# Designing a minibinder against a DUF1330 protein

Our target was a DUF1330 domain-containing protein from Alphaproteobacteria.

Target sequence: MGQRSLPAHGSRLTREENVTAYIIVEIDTKDEELMNEYRKHTPGLVSKFGGKFIVRGGHCTSLEGGWTPARVVVLEFPDRAKAERFYHSEEYKPVLAMRLKAGHSKAILIDGHDG

Starting minibinder: QPLNREAVFARFLTYLRAIFAYEGAGDIEGALRVADEAIAWLDRLEREVARARISGEDRRKDRNYVRGLQELAEDIRAELLR

Backbone model:
Amino acid sequence: MGQRSLPAHGSRLTREENVTAYIIVEIDTKDEELMNEYRKHTPGLVSKFGGKFIVRGGHCTSLEGGWTPARVVVLEFPDRAKAERFYHSEEYKPVLAMRLKAGHSKAILIDGHDG
Amino acid sequence: QPLNREAVFARFLTYLRAIFAYEGAGDIEGALRVADEAIAWLDRLEREVARARISGEDRRKDRNYVRGLQELAEDIRAELLR
């Protein structure tokens, strides 16, 4: 008669349901006046999709690797789906076109840590 | 009087939404007509701003803003022709 304990079966987490998500943008502005107008139109859209700014052009110090971005924005969303809906929304599309005209930027969407 | 940037931005967004809607439907001719209307409106707006009775600094800022929108509209029109 063998007694075996089964491995803990529920240790895998459903990442989509319980993880905040972040959009991280590095911005090198070429047209300050156009970028200023763009910036006025993002807080309402971000909030509409359940997000918030947690970094918005704060002072940036390079700690290693020579990474010195001109401006960084970090948006927090309750989950990845909301971040994707914001970024791909018909409401954001023309506003995004203005940011891309006003400067060079890089953006990623990344899952937060549950822990 | 100084440019109402919020109203101008809102009207410009309306043009962009219409352009993208025509393009998404495969109606490139319709998209080009809307782009031409936006450019014509922005050209009229630029002339109004250029002769506005406001400070030289405010006029320069307003003209720069309108020019940025003109360039974007012209870039979009050019992309539709590719």
């Amino acid at each position: 008669m063998g007694q075996r304990s089964l491995p803990a079966h529920g240790s895998r987490l459903t990442r989509e349901e319980n993880v905040t998500a972040y959009i991280i943008v590095e911005i090198d502005t070429k047209d300050e006046e156009l970028m200023n107008e763009y910036r006025k139109h993002t807080p309402g859209l971000v909030s509409k999709f359940g997000g918030k700014f947690i970094v918005r052009g704060g002072h940036c110090t390079s700690l290693e690797g020579g990474w010195t971005p001109a401006r960084v924005v970090v948006l927090e969303f309750p989950d990845r789906a909301k971040a994707e809906r914001f970024y791909h929304s018909e409401e954001y599309k023309p506003v995004l076109a203005m940011r891309l005209k006003a400067g060079h930027s890089k953006a990623i969407l990344i899952d937060g840590h549950d822990g | 009087q100084p440019l109402n940037r919020e109203a101008v931005f809102a009207r410009f967004l309306t043009y962009l939404r219409a352009i993208f809607a025509y393009e998404g439907a495969g109606d490139i001719e319709g998209a080009l007509r809307v782009a031409d209307e936006a450019i014509a409106w922005l050209d009229r707006l630029e002339r109004e701003v250029a002769r506005a009775r406001i400070s030289g600094e405010d006029r320069r800022k307003d003209r720069n803003y309108v020019r940025g929108l003109q360039e974007l509209a012209e870039d979009i029109r050019a992309e539709l022709l590719r």

Every structure and binding outcome here came from a model, and none was measured.

## The target's acidic patch

Let's begin with R5K, on the binder's first helix, where the arginine rested against the target's E37. Predicted affinity increased greatly. The lysine kept that contact and also reached the target's E33, forming a salt bridge. Both side chains are positive, so the gain probably came from where the charge sat. This candidate became the template, the best design so far, on which further changes were made.

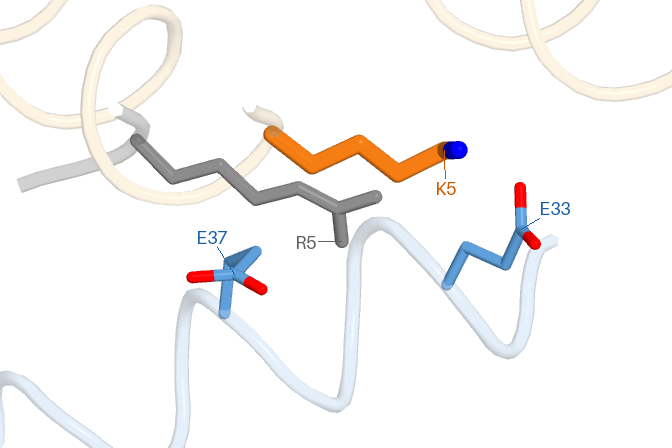
R5K is shown with the old side chain in gray, the new one in orange, and target residues E33 and E37 in blue. The close-ups each come from a single predicted structure, whose polar contacts are dashed; the description keeps to bonds found in a majority of the models.

## Around the target's P94, M98 and K101

Next came L72Y, on the binder's third helix, where the leucine lay against the target's M98 and K101. Computed binding went down sharply. The model could not place this candidate reliably, so we can only suspect that the aromatic ring was a poor fit for the leucine's space.

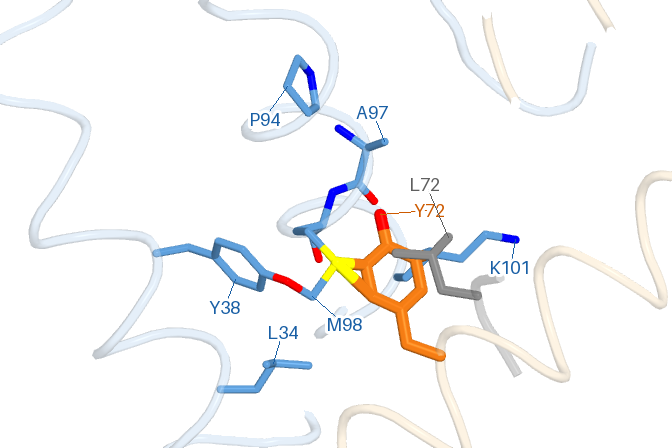
L72Y is shown with target residues L34, Y38, P94, A97, M98 and K101.

L13Y made the same swap on the first helix, at a leucine touching the target's H41, P94 and V95. Predicted affinity was far lower, and no dependable binding arrangement emerged. Perhaps this surface needed a compact, nonpolar partner.

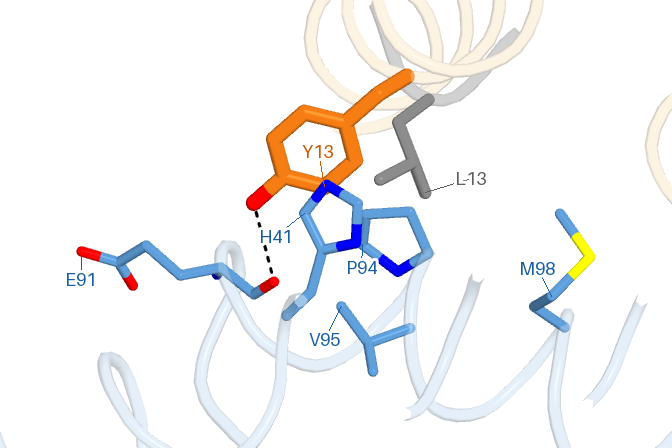
L13Y appears among target residues H41, E91, P94, V95 and M98.

Now consider a pair, Y65L+L72Q, both on the third helix. The tyrosine had covered the target's E33, L34 and E37, and the leucine its M98 and K101. This candidate ranked far worse than the template. L65 had no lasting contact, while Q72 touched the target's K101 and hydrogen-bonded to its A97 backbone. The binder's F9 traded target residues Y38 and H41 for E33, and its K5 left E37. Lost nonpolar packing may have been the cost, but neither change was tested alone.

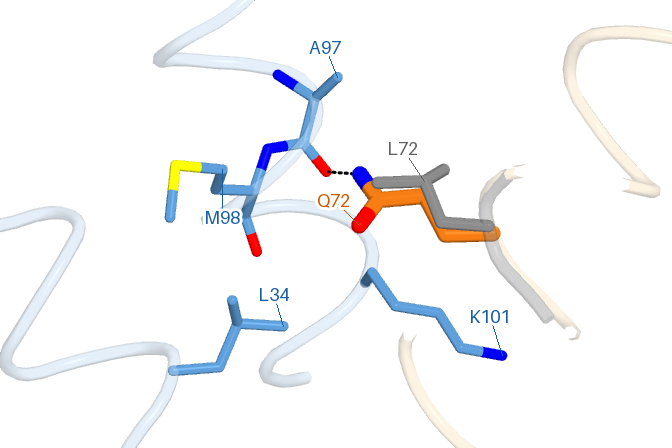
L72Q is shown with target residues L34, A97, M98 and K101.

What about a charge there? L72E put a glutamate in place of the leucine beside the target's M98 and positively charged K101. Predicted affinity decreased steeply, and the binder's placement was uncertain. Tyrosine, glutamine and glutamate all brought polar groups to this position, which suggested that it preferred plain hydrocarbon. Remember that much of a lysine is hydrocarbon too.

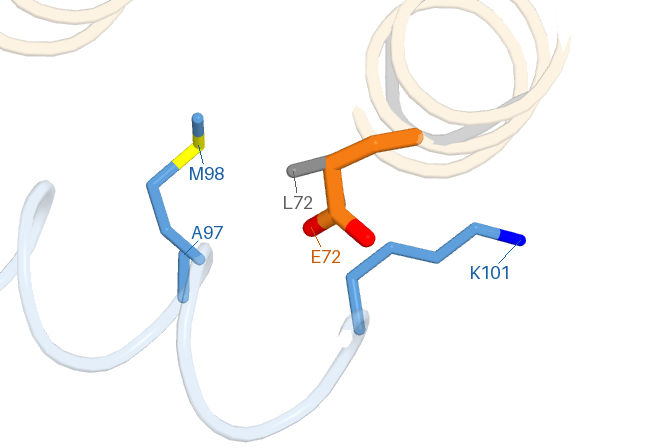
L72E is laid onto the template's pose, beside target residues A97, M98 and K101.

## Along the target from D31 to H41

The template still carried only R5K when F9I+Y65K replaced two aromatic residues. F9, on the first helix, touched the target's L34, E37, Y38, H41 and M98, and Y65 touched its E33, L34 and E37. Computed binding went up, and this became the template.

I9 settled against the target's E33, L34 and E37, while K65 formed salt bridges with its D31 and E33. Elsewhere, the binder's L13 reached the target's M98 as F12 left it, and the binder's R17 hydrogen-bonded to the target's H41. Its K5 lost both the E33 salt bridge and the E37 contact. A positive charge between two acids plausibly helped, although the credit belonged to the pair of changes.

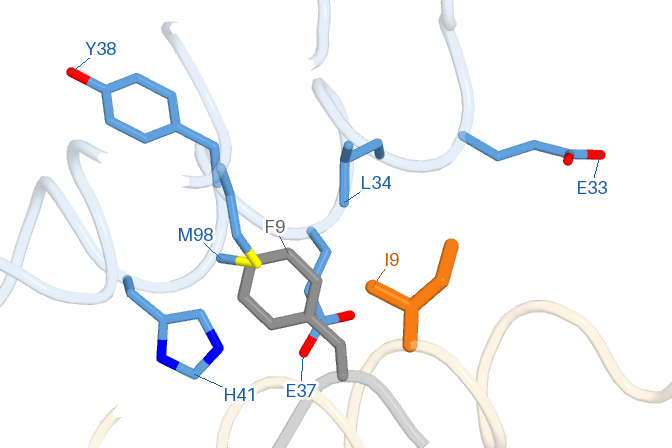
F9I is shown with target residues E33, L34, E37, Y38, H41 and M98.

One position along, A10D replaced an alanine that only grazed the target's E37. The change was expected to reduce affinity greatly. The aspartate just brushed the target's H41. The binder's K5 and I9 came away from the target's E33, and I9 from its L34, although K65 and L72 gained contacts. An acid so near E37 may have been repelled, shifting the binder.

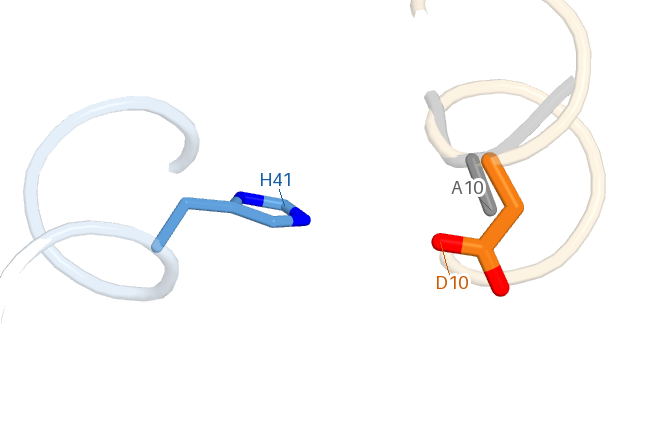
A10D is shown near target residue H41, with the old binder laid onto the new pose.

## The nonpolar center and its charged flanks

L16H took us farther along the first helix, to a leucine resting on the target's P94. Computed binding fell a long way, and the model found no convincing pose. A proline ring offers a nonpolar surface, which the more polar histidine probably suited poorly.

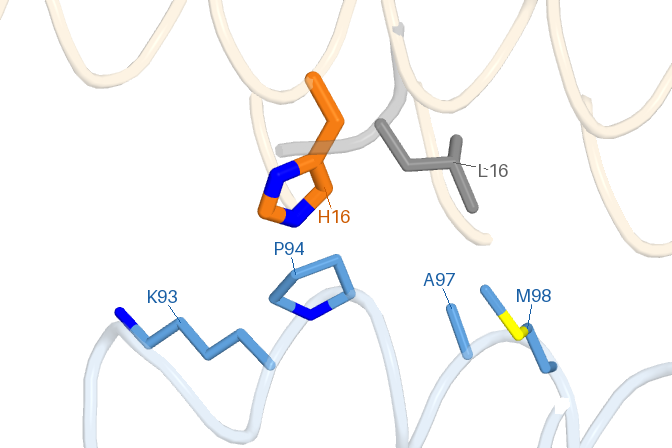
L16H appears with target residues K93, P94, A97 and M98.

K5Q+E71R altered both flanks. The binder's K5 touched the target's E33, and its E71, on the third helix, made a salt bridge with the target's K101. Predicted affinity was much lower, again without a trustworthy pose. One change removed a positive charge near an acid, and the other put one near a lysine. Either could have hurt.

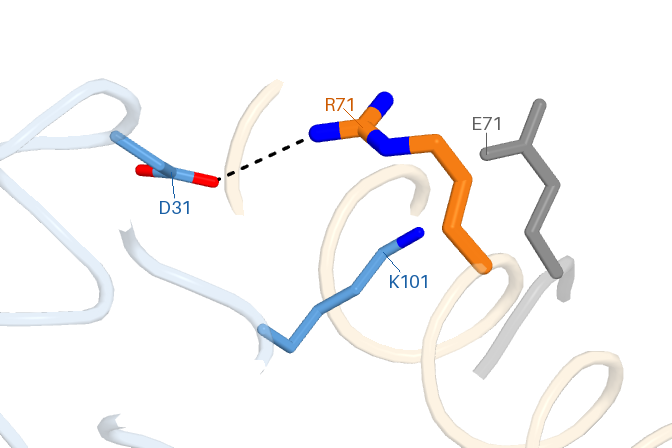
E71R is shown with target residues D31 and K101.

Then K5N alone replaced the lysine lying against the target's E33. This candidate ranked worse. The asparagine hydrogen-bonded to the target's E37, and the binder's D75 gained a salt bridge with its K101. However, the binder's I9 lost target residues E33 and L34, and its R17 lost the bond to H41. A short, neutral side chain seemed less able to hold this end against the acidic patch.

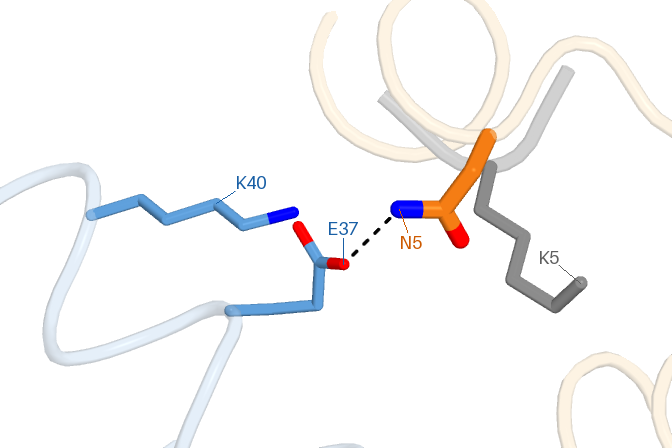
K5N is shown with target residues E37 and K40, with the old binder laid onto the new pose.

L13Q revisited a leucine that now touched the target's H41, P94 and M98. Predicted affinity decreased. The glutamine kept H41 and M98 but exchanged P94 for E37, and the binder's K65 stopped packing against the target's E33. Taken with the tyrosine result, this suggested that leucine's shape and nonpolar character suited the surface around P94.

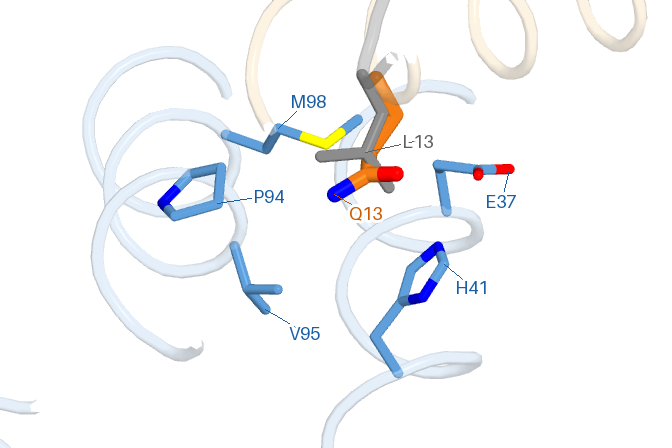
L13Q appears among target residues E37, H41, P94, V95 and M98.

## Beside the target's E33 and L34

K5R put the starting arginine back, at a lysine that touched the target's E33 without a salt bridge. Predicted affinity was higher, and this candidate became the template. The arginine both packed against E33 and formed a salt bridge with it.

How could a change and its reversal both help? Each time, the favored residue was the one that made that salt bridge. F9I+Y65K had arrived in between, and may have altered which side chain was better placed to make it.

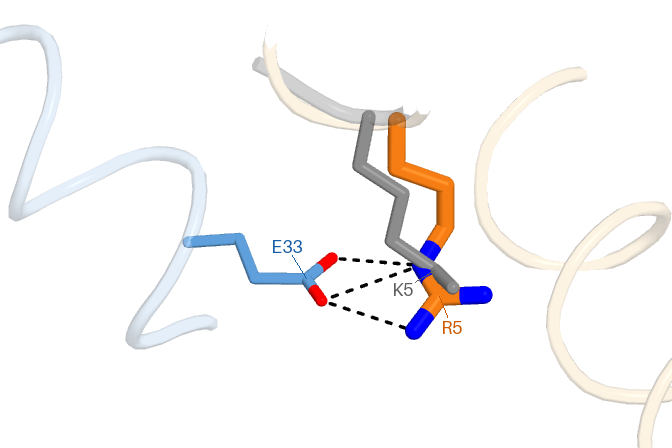
K5R is shown beside target residue E33.

G68S, on the third helix, replaced a glycine that scarcely reached the target's K101. It was expected to enhance affinity, and it joined the template. The serine only skimmed the target's D31, L34 and K101, while the binder's L16 took over from L13 against the target's M98. Those contacts did not clearly explain the gain, though replacing a flexible glycine may have steadied the helix.

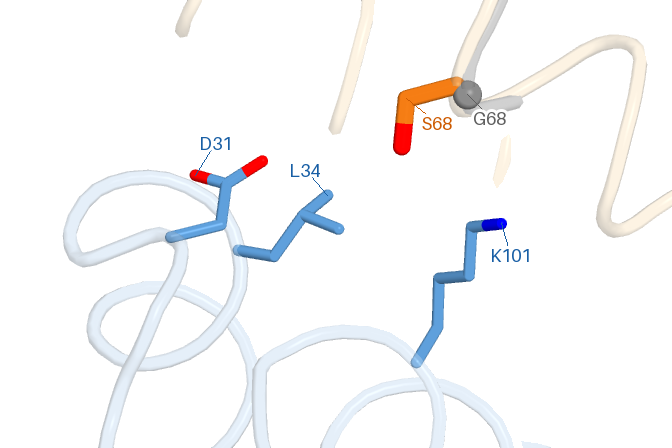
G68S is shown with target residues D31, L34 and K101.

I9L moved a branch in the side chain that lay against the target's E33, L34 and E37. Computed binding went down. The leucine touched the same residues, while the target's M98 passed from the binder's L16 back to L13. The cause was unclear, but isoleucine's shape may have fitted more closely.

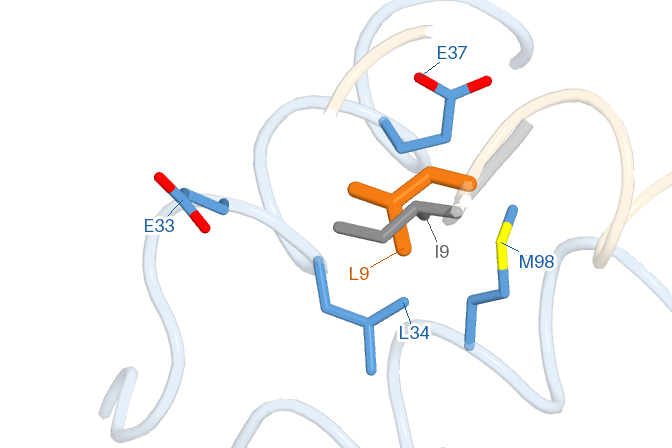
I9L appears with target residues E33, L34, E37 and M98.

## Salt bridges to the target's K93 and D31

E23D shortened a first-helix glutamate that formed a salt bridge with the target's K93. Predicted affinity was essentially unchanged, and the template kept E23. The aspartate made no persistent contact, so that salt bridge probably contributed little, as is common for charge pairs exposed to water.

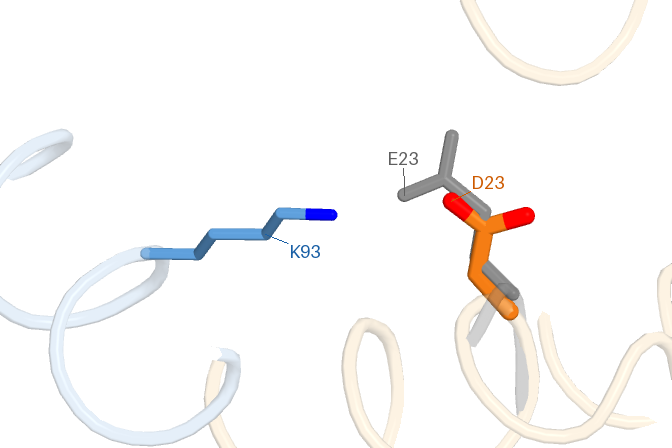
E23D is shown beside target residue K93.

K65R exchanged the lysine that paired with the target's D31 and E33 and also packed against E33. Computed binding stayed about level, and the template kept K65. The arginine held both salt bridges without that packing, and the target's M98 again switched from the binder's L16 to L13. Positive charge seemed to matter more here than the group carrying it.

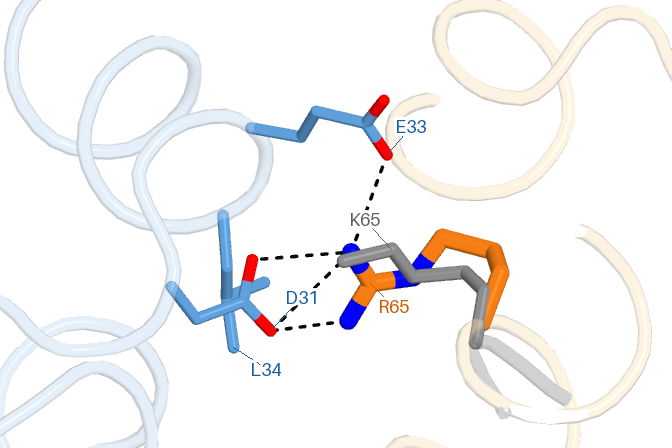
K65R is shown with target residues D31, E33 and L34.

## The interface as a whole

The best design was therefore the template reached with G68S. It differed from the start by F9I+Y65K+G68S, since position 5 had returned to arginine. Its predicted affinity was far higher than the start's, and its interface was modelled with confidence.

Final sequence: QPLNREAVIARFLTYLRAIFAYEGAGDIEGALRVADEAIAWLDRLEREVARARISGEDRRKDRNKVRSLQELAEDIRAELLR

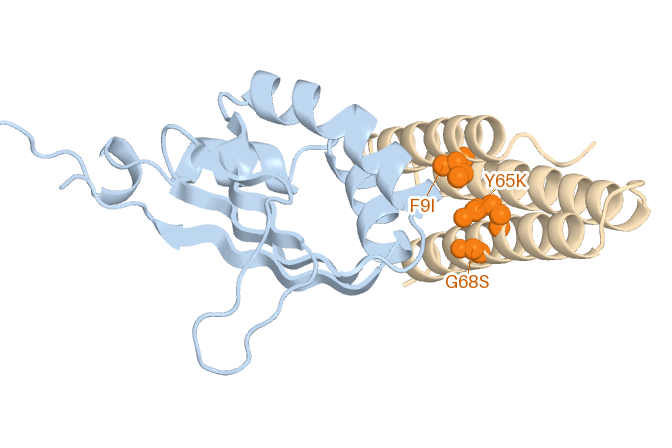
The final complex is shown with the target in pale blue, the binder in pale orange, and side chains that differ from the start as orange spheres.

So what did this target want? At its acidic D31 and E33, the predictions favored long, positive side chains: lysine or arginine at binder position 65, and at position 5 whichever could form the E33 salt bridge. Nearby, they preferred isoleucine to leucine at 9, and serine to glycine at 68.

Over the target's P94 and M98, the favored design laid a nonpolar face of F12, L13, L16 and F20, with R17 bonding to the target's H41, although positions 12, 17 and 20 were never varied. It met the target's K101 with both L72 and the acidic E71, whereas the salt bridge from E23 appeared dispensable.

The predictions argued against polar or bulkier replacements for leucines 13, 16 and 72, an acid at 10, and a neutral amide at 5. They also favored retesting a position after its neighbors had changed.